The surface this binder covers on bacterial tRNA-specific adenosine deaminase is a stretch of helix and the loops beside it, where leucines, phenylalanines and a proline lie among charged side chains. The binder is a 69-residue minibinder.

Target sequence: MSFMREALREAELAMEAGDVPVGAVVVMNGLVVGRGRNVRELTGDPLGHAEMVAIRDACSALGTWRLDGASLYVTLEPCVMCAGAILQCRISEVHFALRDPKAGAVGSLYDVLRDPRQPFRCRVHQGEMRDRSAALLRGFFEGLRGAGQAVGV

Starting binder sequence: MKIKPNNITDEDFEELKKEYGEDYAKLFVEKVKKLNKYGILKNPEELSEYEVEEVIIAAEFIHYDKYGR

This is the structural model for those sequences.
């Protein structure tokens, strides 16, 4: 079972709940220890990104703020906020499916996780299930356009 | 669709508008120009099909936020 598929399942759940379909899981020792999905629209919380929810879930489950040795799988490139959270909790490895040229901080606008000035290093992998993540996001926005568009395309 | 960041033609814009609507086409062009200006584009001479899709999704995020969706 691919952990990115687990993150995509969380993204699907966000879409079913009416939120932007971004999902994340935290993996430690081959086990999912935290799950998260975008809840910003649902909760009104500006910090309600999938990565933030998954990190908090993992820390709660393990009883610690430290996630040394953990991997984070997320369906969209982390923004600056989430990249900072990844460093703060010492996540060792990040996998993201789709680049985000709007707000991405792991290779698009910035490269926060691989900046040599950081005291901790995080390994980064990208592209796994990229097309699946893109399709979810496009489908979500197409649905929003259809609801507001009236003129058809 | 082939988009050349240094030469986005009226035909390119009309094609984007036809598929995505005028508001998104404008945001797409604006975002491509910014990314090109700051040297961020992976293929600055011609966007890959993947880059076009990524920038469209980014424009949709911007539109969603701008209009409260």
């Amino acid at each position: 079972m691919s952990f990115m598929r687990e993150a995509l399942r969380e993204a699907e759940l966000a879409m079913e709940a009416g939120d932007v379909p971004v999902g994340a899981v935290v993996v430690m020792n081959g086990l999912v220890v935290g799950r998260g999905r975008n809840v910003r629209e649902l909760t009104g919380d500006p910090l309600g990104h999938a990565e933030m929810v998954a990190i908090r879930d993992a820390c709660s489950a393990l009883g610690t703020w430290r996630l040394d040795g953990a991997s984070l799988y997320v369906t969209l490139e982390p923004c600056v906020m989430c990249a900072g959270a990844i460093l703060q909790c010492r996540i060792s490895e990040v996998h993201f499916a789709l680049r985000d040229p709007k707000a991405g901080a792991v290779g698009s606008l910035y490269d926060v996780l691989r900046d040599p000035r950081q005291p901790f290093r995080c390994r980064v992998h990208q592209g796994e299930m990229r097309d699946r993540s893109a399709a979810l996001l496009r489908g979500f926005f197409e649905g929003l356009r259809g609801a507001g568009q009236a003129v058809g395309v | 669709m082939k988009i050349k960041p240094n030469n986005i033609t009226d035909e390119d814009f009309e094609e984007l508008k036809k598929e995505y609507g005028e508001d998104y086409a404008k945001l797409f062009v604006e975002k491509v120009k910014k990314l090109n200006k700051y040297g961020i584009l992976k293929n600055p001479e011609e966007l890959s099909e993947y880059e076009v899709e990524e920038v469209i999704i980014a424009a949709e995020f911007i539109h969603y936020d701008k209009y409260g969706r």

Every structure and every change in binding here comes from computation, and none was measured. Each mutant is made from the best design so far and compared with it, and swaps always refer to binder residues.

What does K42E/Y64G do to the binder's affinity for the target?

Prediction: It lowers it. The swaps reverse a loop charge and strip an aromatic ring from helix 3, where glycine may also loosen the helix. Neither the start nor this mutant can be placed reliably on the target, so contacts offer no explanation.

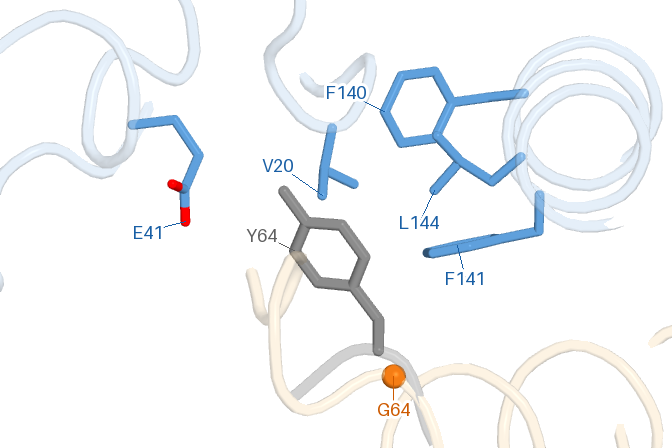
Y64G, with the old side chain in gray, the new residue in orange, and target Val20, Glu41, Phe140, Phe141 and Leu144 in blue. Here and below, any dashes link polar atoms that lie close in one sampled model; the discussion ignores those that don't recur across predictions.

Is A58D a gain, a loss or neutral for binding?

Prediction: A loss. A small nonpolar side chain on helix 3 becomes an acid, which would be costly to bury. That reason is tentative, because the pose is uncertain before and after.

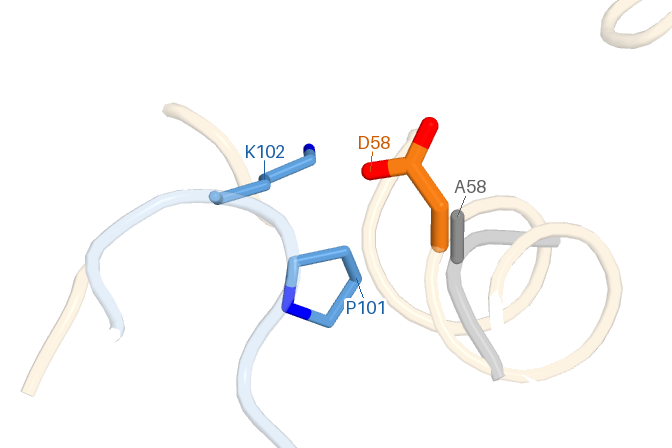
A58D near target Pro101 and Lys102, with the old binder laid onto the new pose.

Does E53K/F61L gain or lose affinity compared with the best design so far?

Prediction: It loses affinity, so the starting design stays. On helix 3, one charge is reversed and a ring gives way to a branched aliphatic chain. With no dependable pose and two swaps at once, the cause remains open.

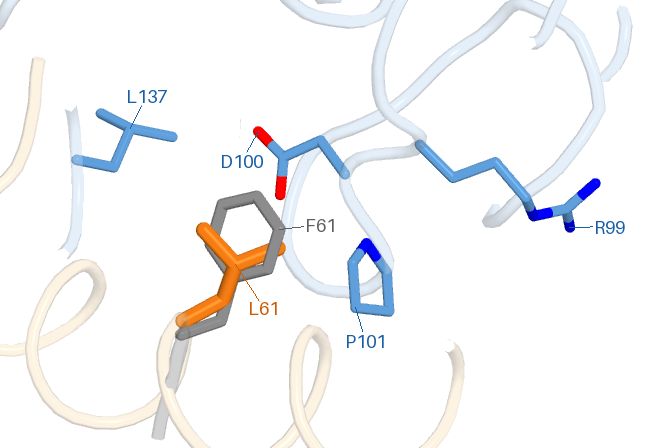
F61L near target Arg99, Asp100, Pro101 and Leu137, with the old binder laid onto the new pose.

How does K31Q/F61M affect the thermodynamic favorability of binding?

Prediction: It goes up sharply, and both swaps are carried forward. The binder, previously hard to place, now has a well-defined pose. Gln31 on helix 2 hydrogen-bonds to the backbone of target Pro101, while Met61 on helix 3 rests against target Leu76, Lys102 and Phe141. Flexible methionine may fit where a rigid ring does not, but neither swap can be credited alone.

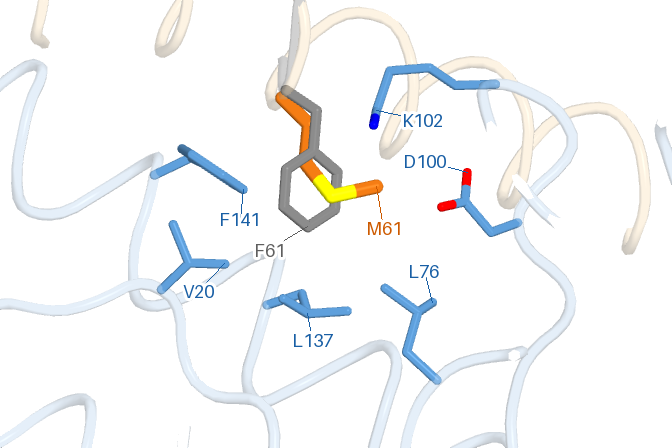
F61M among target Val20, Leu76, Asp100, Lys102, Leu137 and Phe141.

What does I56D do to affinity?

Prediction: It lowers it greatly. Ile56 on helix 3 only grazes target Arg138, and Asp56 makes no lasting contact. Binder Tyr24 also comes away from target Arg145, suggesting that the isoleucine helps hold the binder's own helices in position.

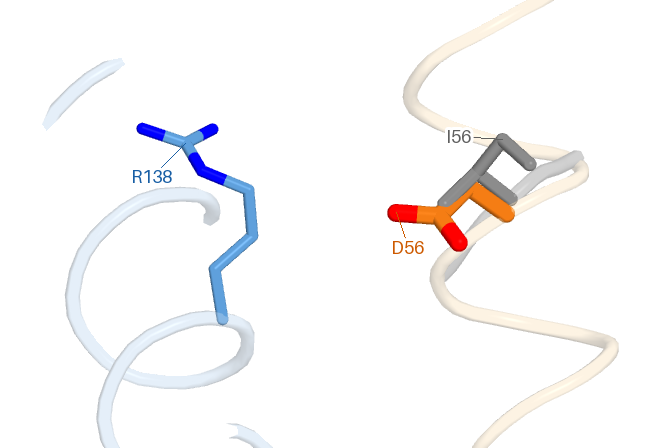
I56D beside target Arg138.

Does Y24I count as a gain, a loss or neutral?

Prediction: Neutral, and it is not kept. Tyr24 on helix 2 lies against target Arg145, which isoleucine scarcely reaches. The pose shifts: binder Tyr64 leaves target Val20, Glu41 and Phe140 for Arg145, while binder Asp65 and Lys66 pick up target Arg40 and Glu41, respectively. These exchanges may roughly cancel.

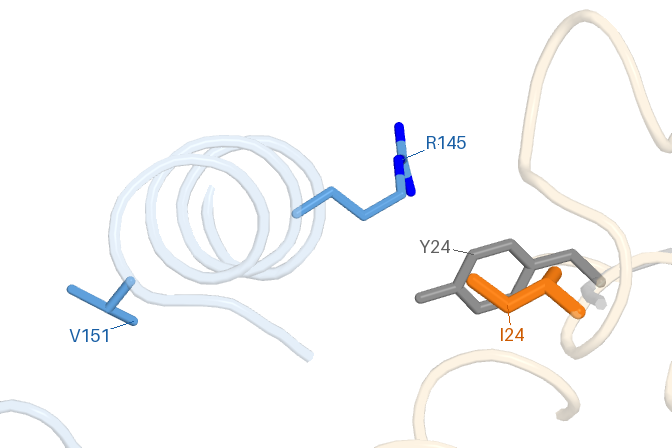
Y24I with target Arg145 and Val151.

Does the Y50K/E53F mutant gain or lose affinity?

Prediction: It loses a great deal. On helix 3, Lys50 keeps the tyrosine's packing and backbone hydrogen bond with target Arg130. Phe53 trades the glutamate's salt bridge to that arginine for packing against target Ala134 and Arg138, and binder Tyr64 loses target Glu41. Removing an acid while adding a positive charge beside the arginine is a plausible cause.

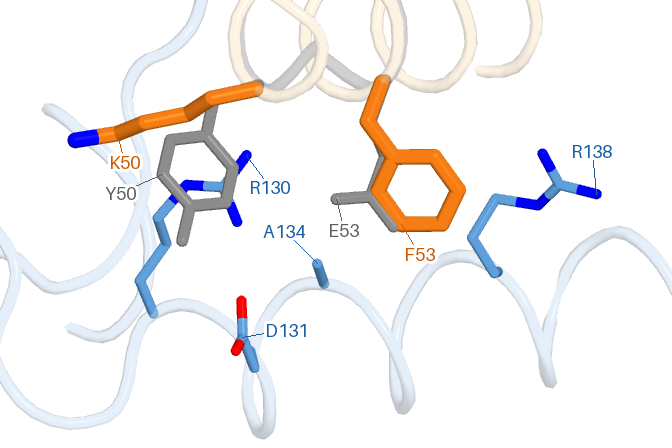
Y50K/E53F with target Arg130, Asp131, Ala134 and Arg138.

How is the favorability of binding affected by K18E?

Prediction: It goes down. Neither lysine nor glutamate at this helix 1 position stays in contact with the target, yet the pose moves and binder Tyr64 parts from target Phe140. The effect is presumably indirect, perhaps through charge pairing within the binder.

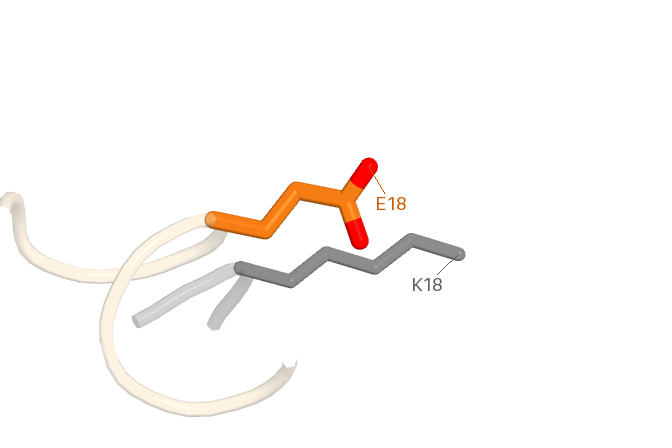
K18E, with no target residue close enough to draw.

What happens to affinity with I40L?

Prediction: It rises, and Leu40 joins the best design so far. In this binder loop, isoleucine sits against target Leu109, whereas leucine only brushes target Ser108 and Leu109. The contacts do not explain the gain, though branching farther from the backbone may suit the loop.

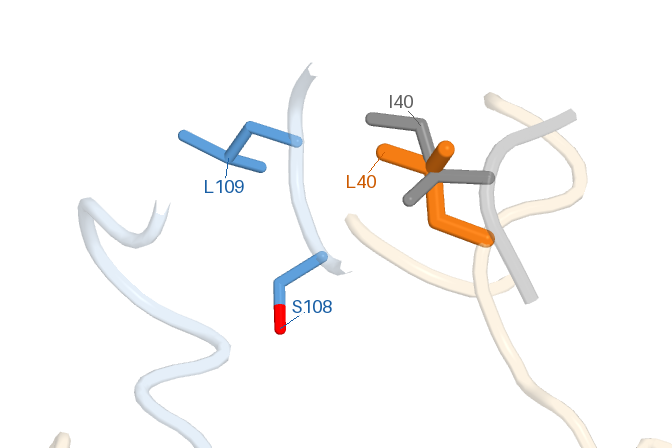
I40L beside target Ser108 and Leu109.

Is L35I/R69E a gain, a loss or neutral?

Prediction: Neutral, and neither swap is kept. Before and after, position 35 on helix 2 lightly touches target Pro101 and Leu109, and terminal position 69 skims target Leu144. Both seem peripheral. Binder Tyr24 adds a hydrogen bond to target Arg145 and binder Val55 meets target Pro101, without evident benefit.

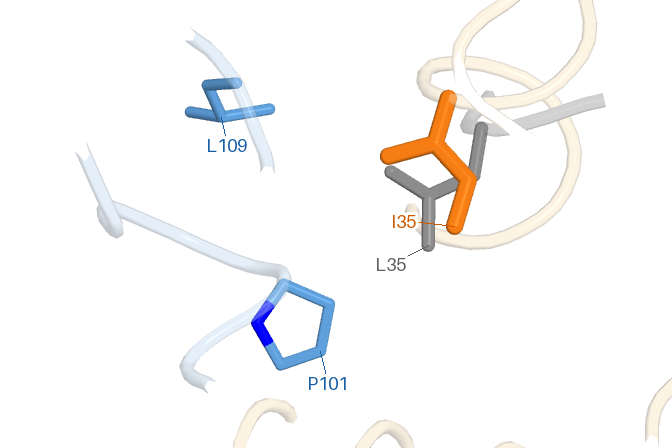
L35I beside target Pro101 and Leu109.

Does K42P gain or lose affinity against the best design so far?

Prediction: Neither; affinity is conserved, and the design stays as it is. Lys42 in the binder loop has no stable partner on the target, while proline leans on target Arg99. That added contact apparently counts for little by itself.

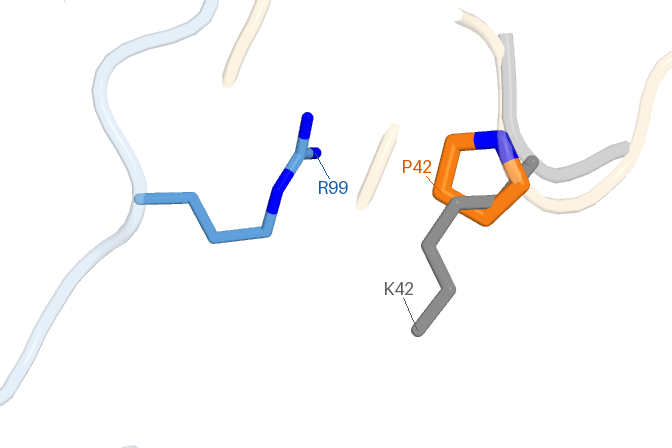
K42P beside target Arg99.

How does L40A/I62V change the favorability of binding?

Prediction: It goes down steeply. Ala40 still brushes target Ser108 and Leu109, and Val62 on helix 3 meets target Lys102 as isoleucine does. Binder Leu35 and Val55 even gain packing against target Pro101, so the contacts do not account for the drop. Both swaps remove nonpolar bulk, which may loosen the interface or the fold.

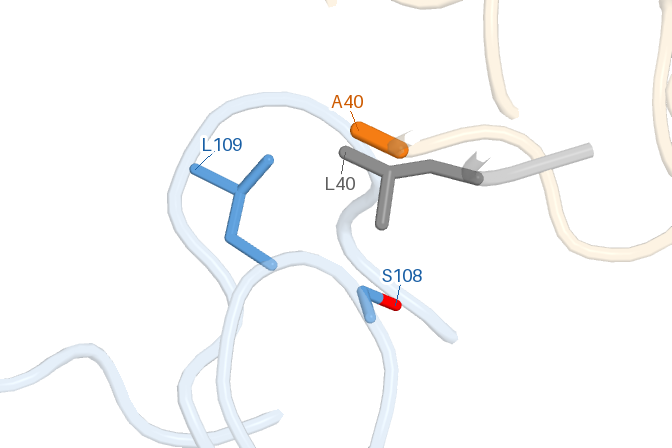
L40A beside target Ser108 and Leu109.

What does Y24F/E54F do to affinity?

Prediction: It lowers it greatly, and the binder can no longer be placed reliably. Tyr24, which lies against target Arg145, loses only its hydroxyl. Glu54 on helix 3 packs against target Arg99 and Pro101 and forms salt bridges to Arg99 and Arg130. Phenylalanine cannot form those bridges, making E54F the likelier cause, though the swaps are not separated.

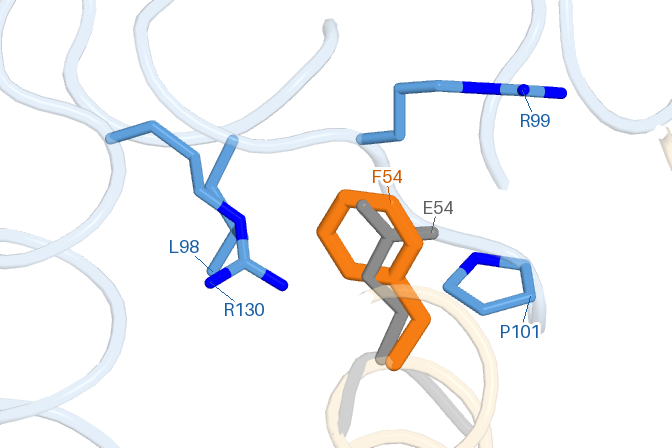
E54F with target Leu98, Arg99, Pro101 and Arg130.

Would you label E53Q/E60Y a gain, a loss or neutral?

Prediction: Neutral, and it is not carried forward. Gln53 gives up the salt bridge to target Arg130 but also removes a like charge near target Asp131. Tyr60, also on helix 3, keeps target Phe141 and trades a salt bridge to target Arg145 for packing against Arg138 and Glu142, with a hydrogen bond to the latter. Binder Tyr50 and Glu54 lose polar links to target Arg130, while binder Tyr64 and Asp65 gain links to target Glu41 and Lys102. The changes appear to balance.

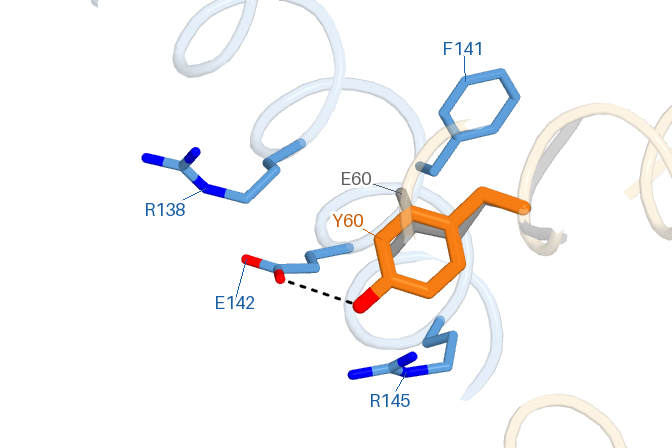
E60Y with target Arg138, Phe141, Glu142 and Arg145.

Does A58E/M61Y gain or lose affinity?

Prediction: It loses heavily, and the pose becomes uncertain. Beforehand, Ala58 tucks against target Pro101 and Lys102, and Met61 fits among target Leu76, Lys102 and Phe141. Both replacements are bulkier and more polar, so either could crowd this patch. A penalty for acid at position 58 would agree with A58D.

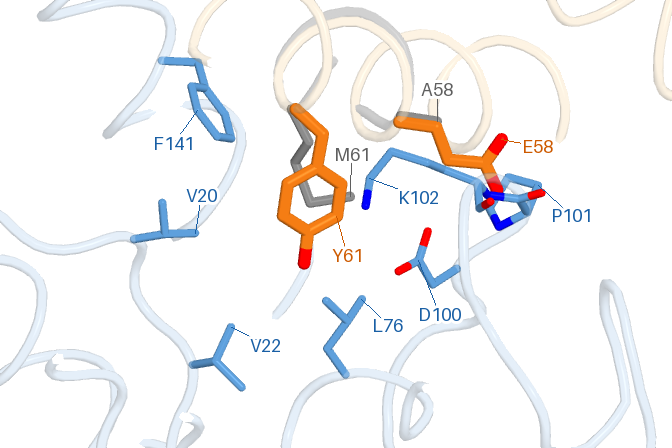
A58E/M61Y laid onto the earlier design's pose, near target residues including Leu76, Pro101, Lys102 and Phe141.

How is the thermodynamic favorability of binding affected by E54W?

Prediction: It falls a long way. Tryptophan spreads over target Leu98, Arg99, Pro101 and Arg130 but cannot make the glutamate's salt bridges to the two arginines. Binder Glu53 also loses its bridge to target Arg130, and binder Met61 leaves target Lys102, although binder Asp65 now pairs with that lysine. This single swap suggests that charge matters more here than broad packing, in line with the mutant containing E54F.

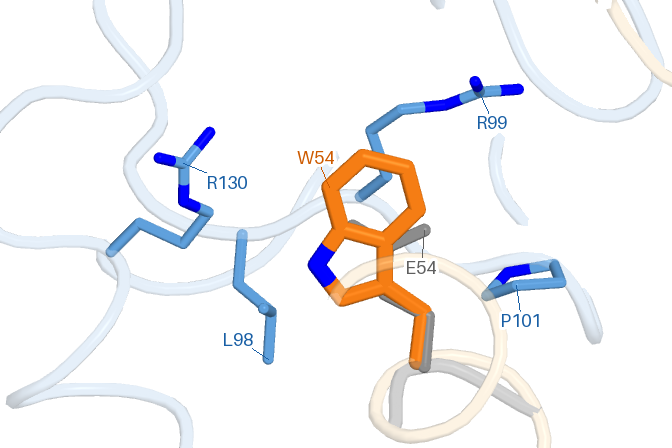
E54W with target Leu98, Arg99, Pro101 and Arg130.

What does K42P/M61L do to affinity?

Prediction: It raises it, and both swaps are carried forward. Pro42 again meets target Arg99, and Leu61 keeps target Lys102 and Phe141 while releasing Leu76. Binder Val55 settles against target Pro101, and binder Asp65 forms a salt bridge with target Lys102. Since K42P alone is predicted to be neutral, the gain probably comes from leucine, by itself or together with proline. Its compact shape may seat helix 3 better. The predicted loss for E53K/F61L may therefore reflect Lys53 or the different background.

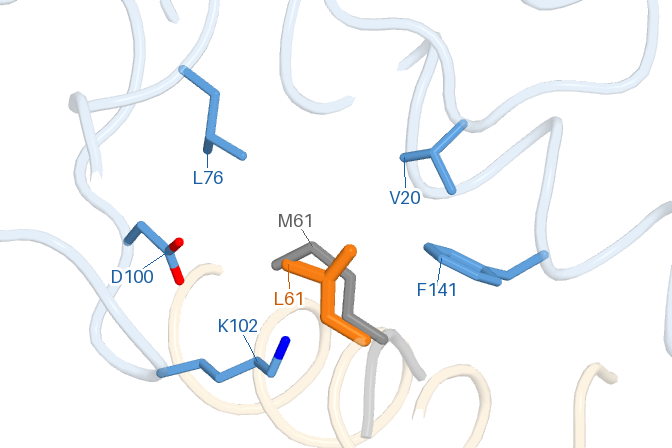
M61L among target Val20, Leu76, Asp100, Lys102 and Phe141.

Is L35N/Y50D a gain, a loss or neutral?

Prediction: A large loss. Asp50 keeps the tyrosine's contacts with target Arg130 and adds a salt bridge, but it also brings negative charge close to target Asp131. Asn35, like leucine, only skims target Pro101 and Leu109. Charge repulsion or poorer nonpolar packing around helix 2 could outweigh the new bridge.

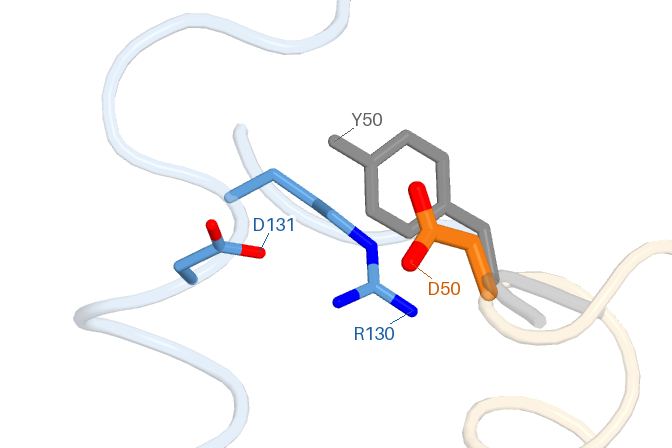
Y50D beside target Arg130 and Asp131.

Does Y24L/L40I gain or lose affinity compared with the best design so far?

Prediction: It loses affinity. Leu24 hardly reaches target Arg145, against which the tyrosine rests. Ile40 packs against target Leu109, as Leu40 now does, but binder Pro42 slips off target Arg99. Undoing the favorable I40L swap is a plausible cause, though Y24L may contribute.

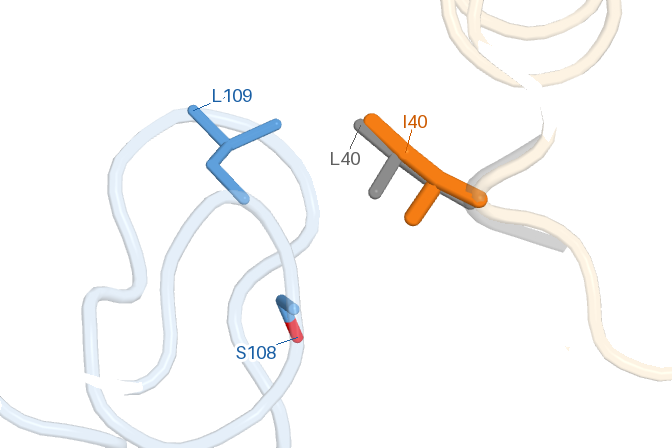
L40I beside target Ser108 and Leu109.

The best design overall is K31Q/I40L/K42P/F61L relative to the start. It is predicted to bind far better, with a confidently modelled interface.

Final binder sequence: MKIKPNNITDEDFEELKKEYGEDYAKLFVEQVKKLNKYGLLPNPEELSEYEVEEVIIAAELIHYDKYGR

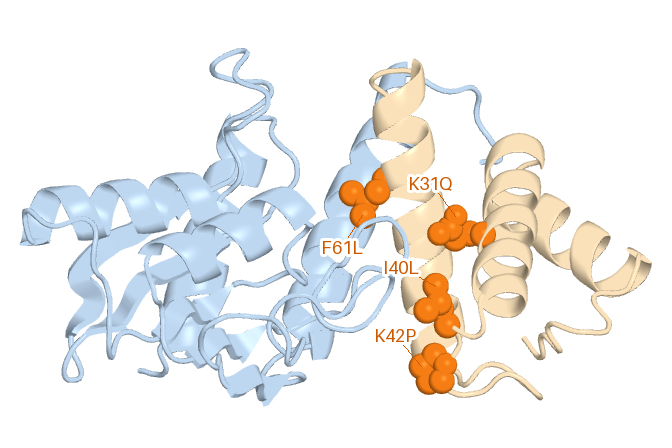
The whole final complex, with the target pale blue, the binder pale orange, and side chains that differ from the start as orange spheres.

For this target, the predictions favor a binder helix with a compact nonpolar center. On helix 3, Val55, Ala58, Leu61 and Ile62 cover target Pro101, Lys102 and Phe141, while Ile57 lies along target Ala134, Leu137 and Arg138. Position 58 appears to need a small side chain and position 61 a medium aliphatic one. The ring of binder Tyr64 extends this packing to target Val20, Phe140 and Leu144.

Around that center, the predictions favor acids facing the target's basic residues, most clearly binder Glu54 between target Arg99 and Arg130. Binder Asp65 pairs with target Arg40 and Lys102. Binder Glu53 and Glu60 pair with target Arg130 and Arg145, though they tolerate joint replacement by glutamine and tyrosine. Outside helix 3, the favored design has Gln31 bonded to the backbone of target Pro101, with Tyr24, Leu40 and Pro42 against target Arg145, Leu109 and Arg99, respectively.

The predictions argue against an aromatic ring at binder position 54 and acids at 18, 56 or 58. Less certainly, because the swaps come in pairs, they also disfavor tyrosine at 61, a charge at 50, and smaller side chains at 40, 62 and 64.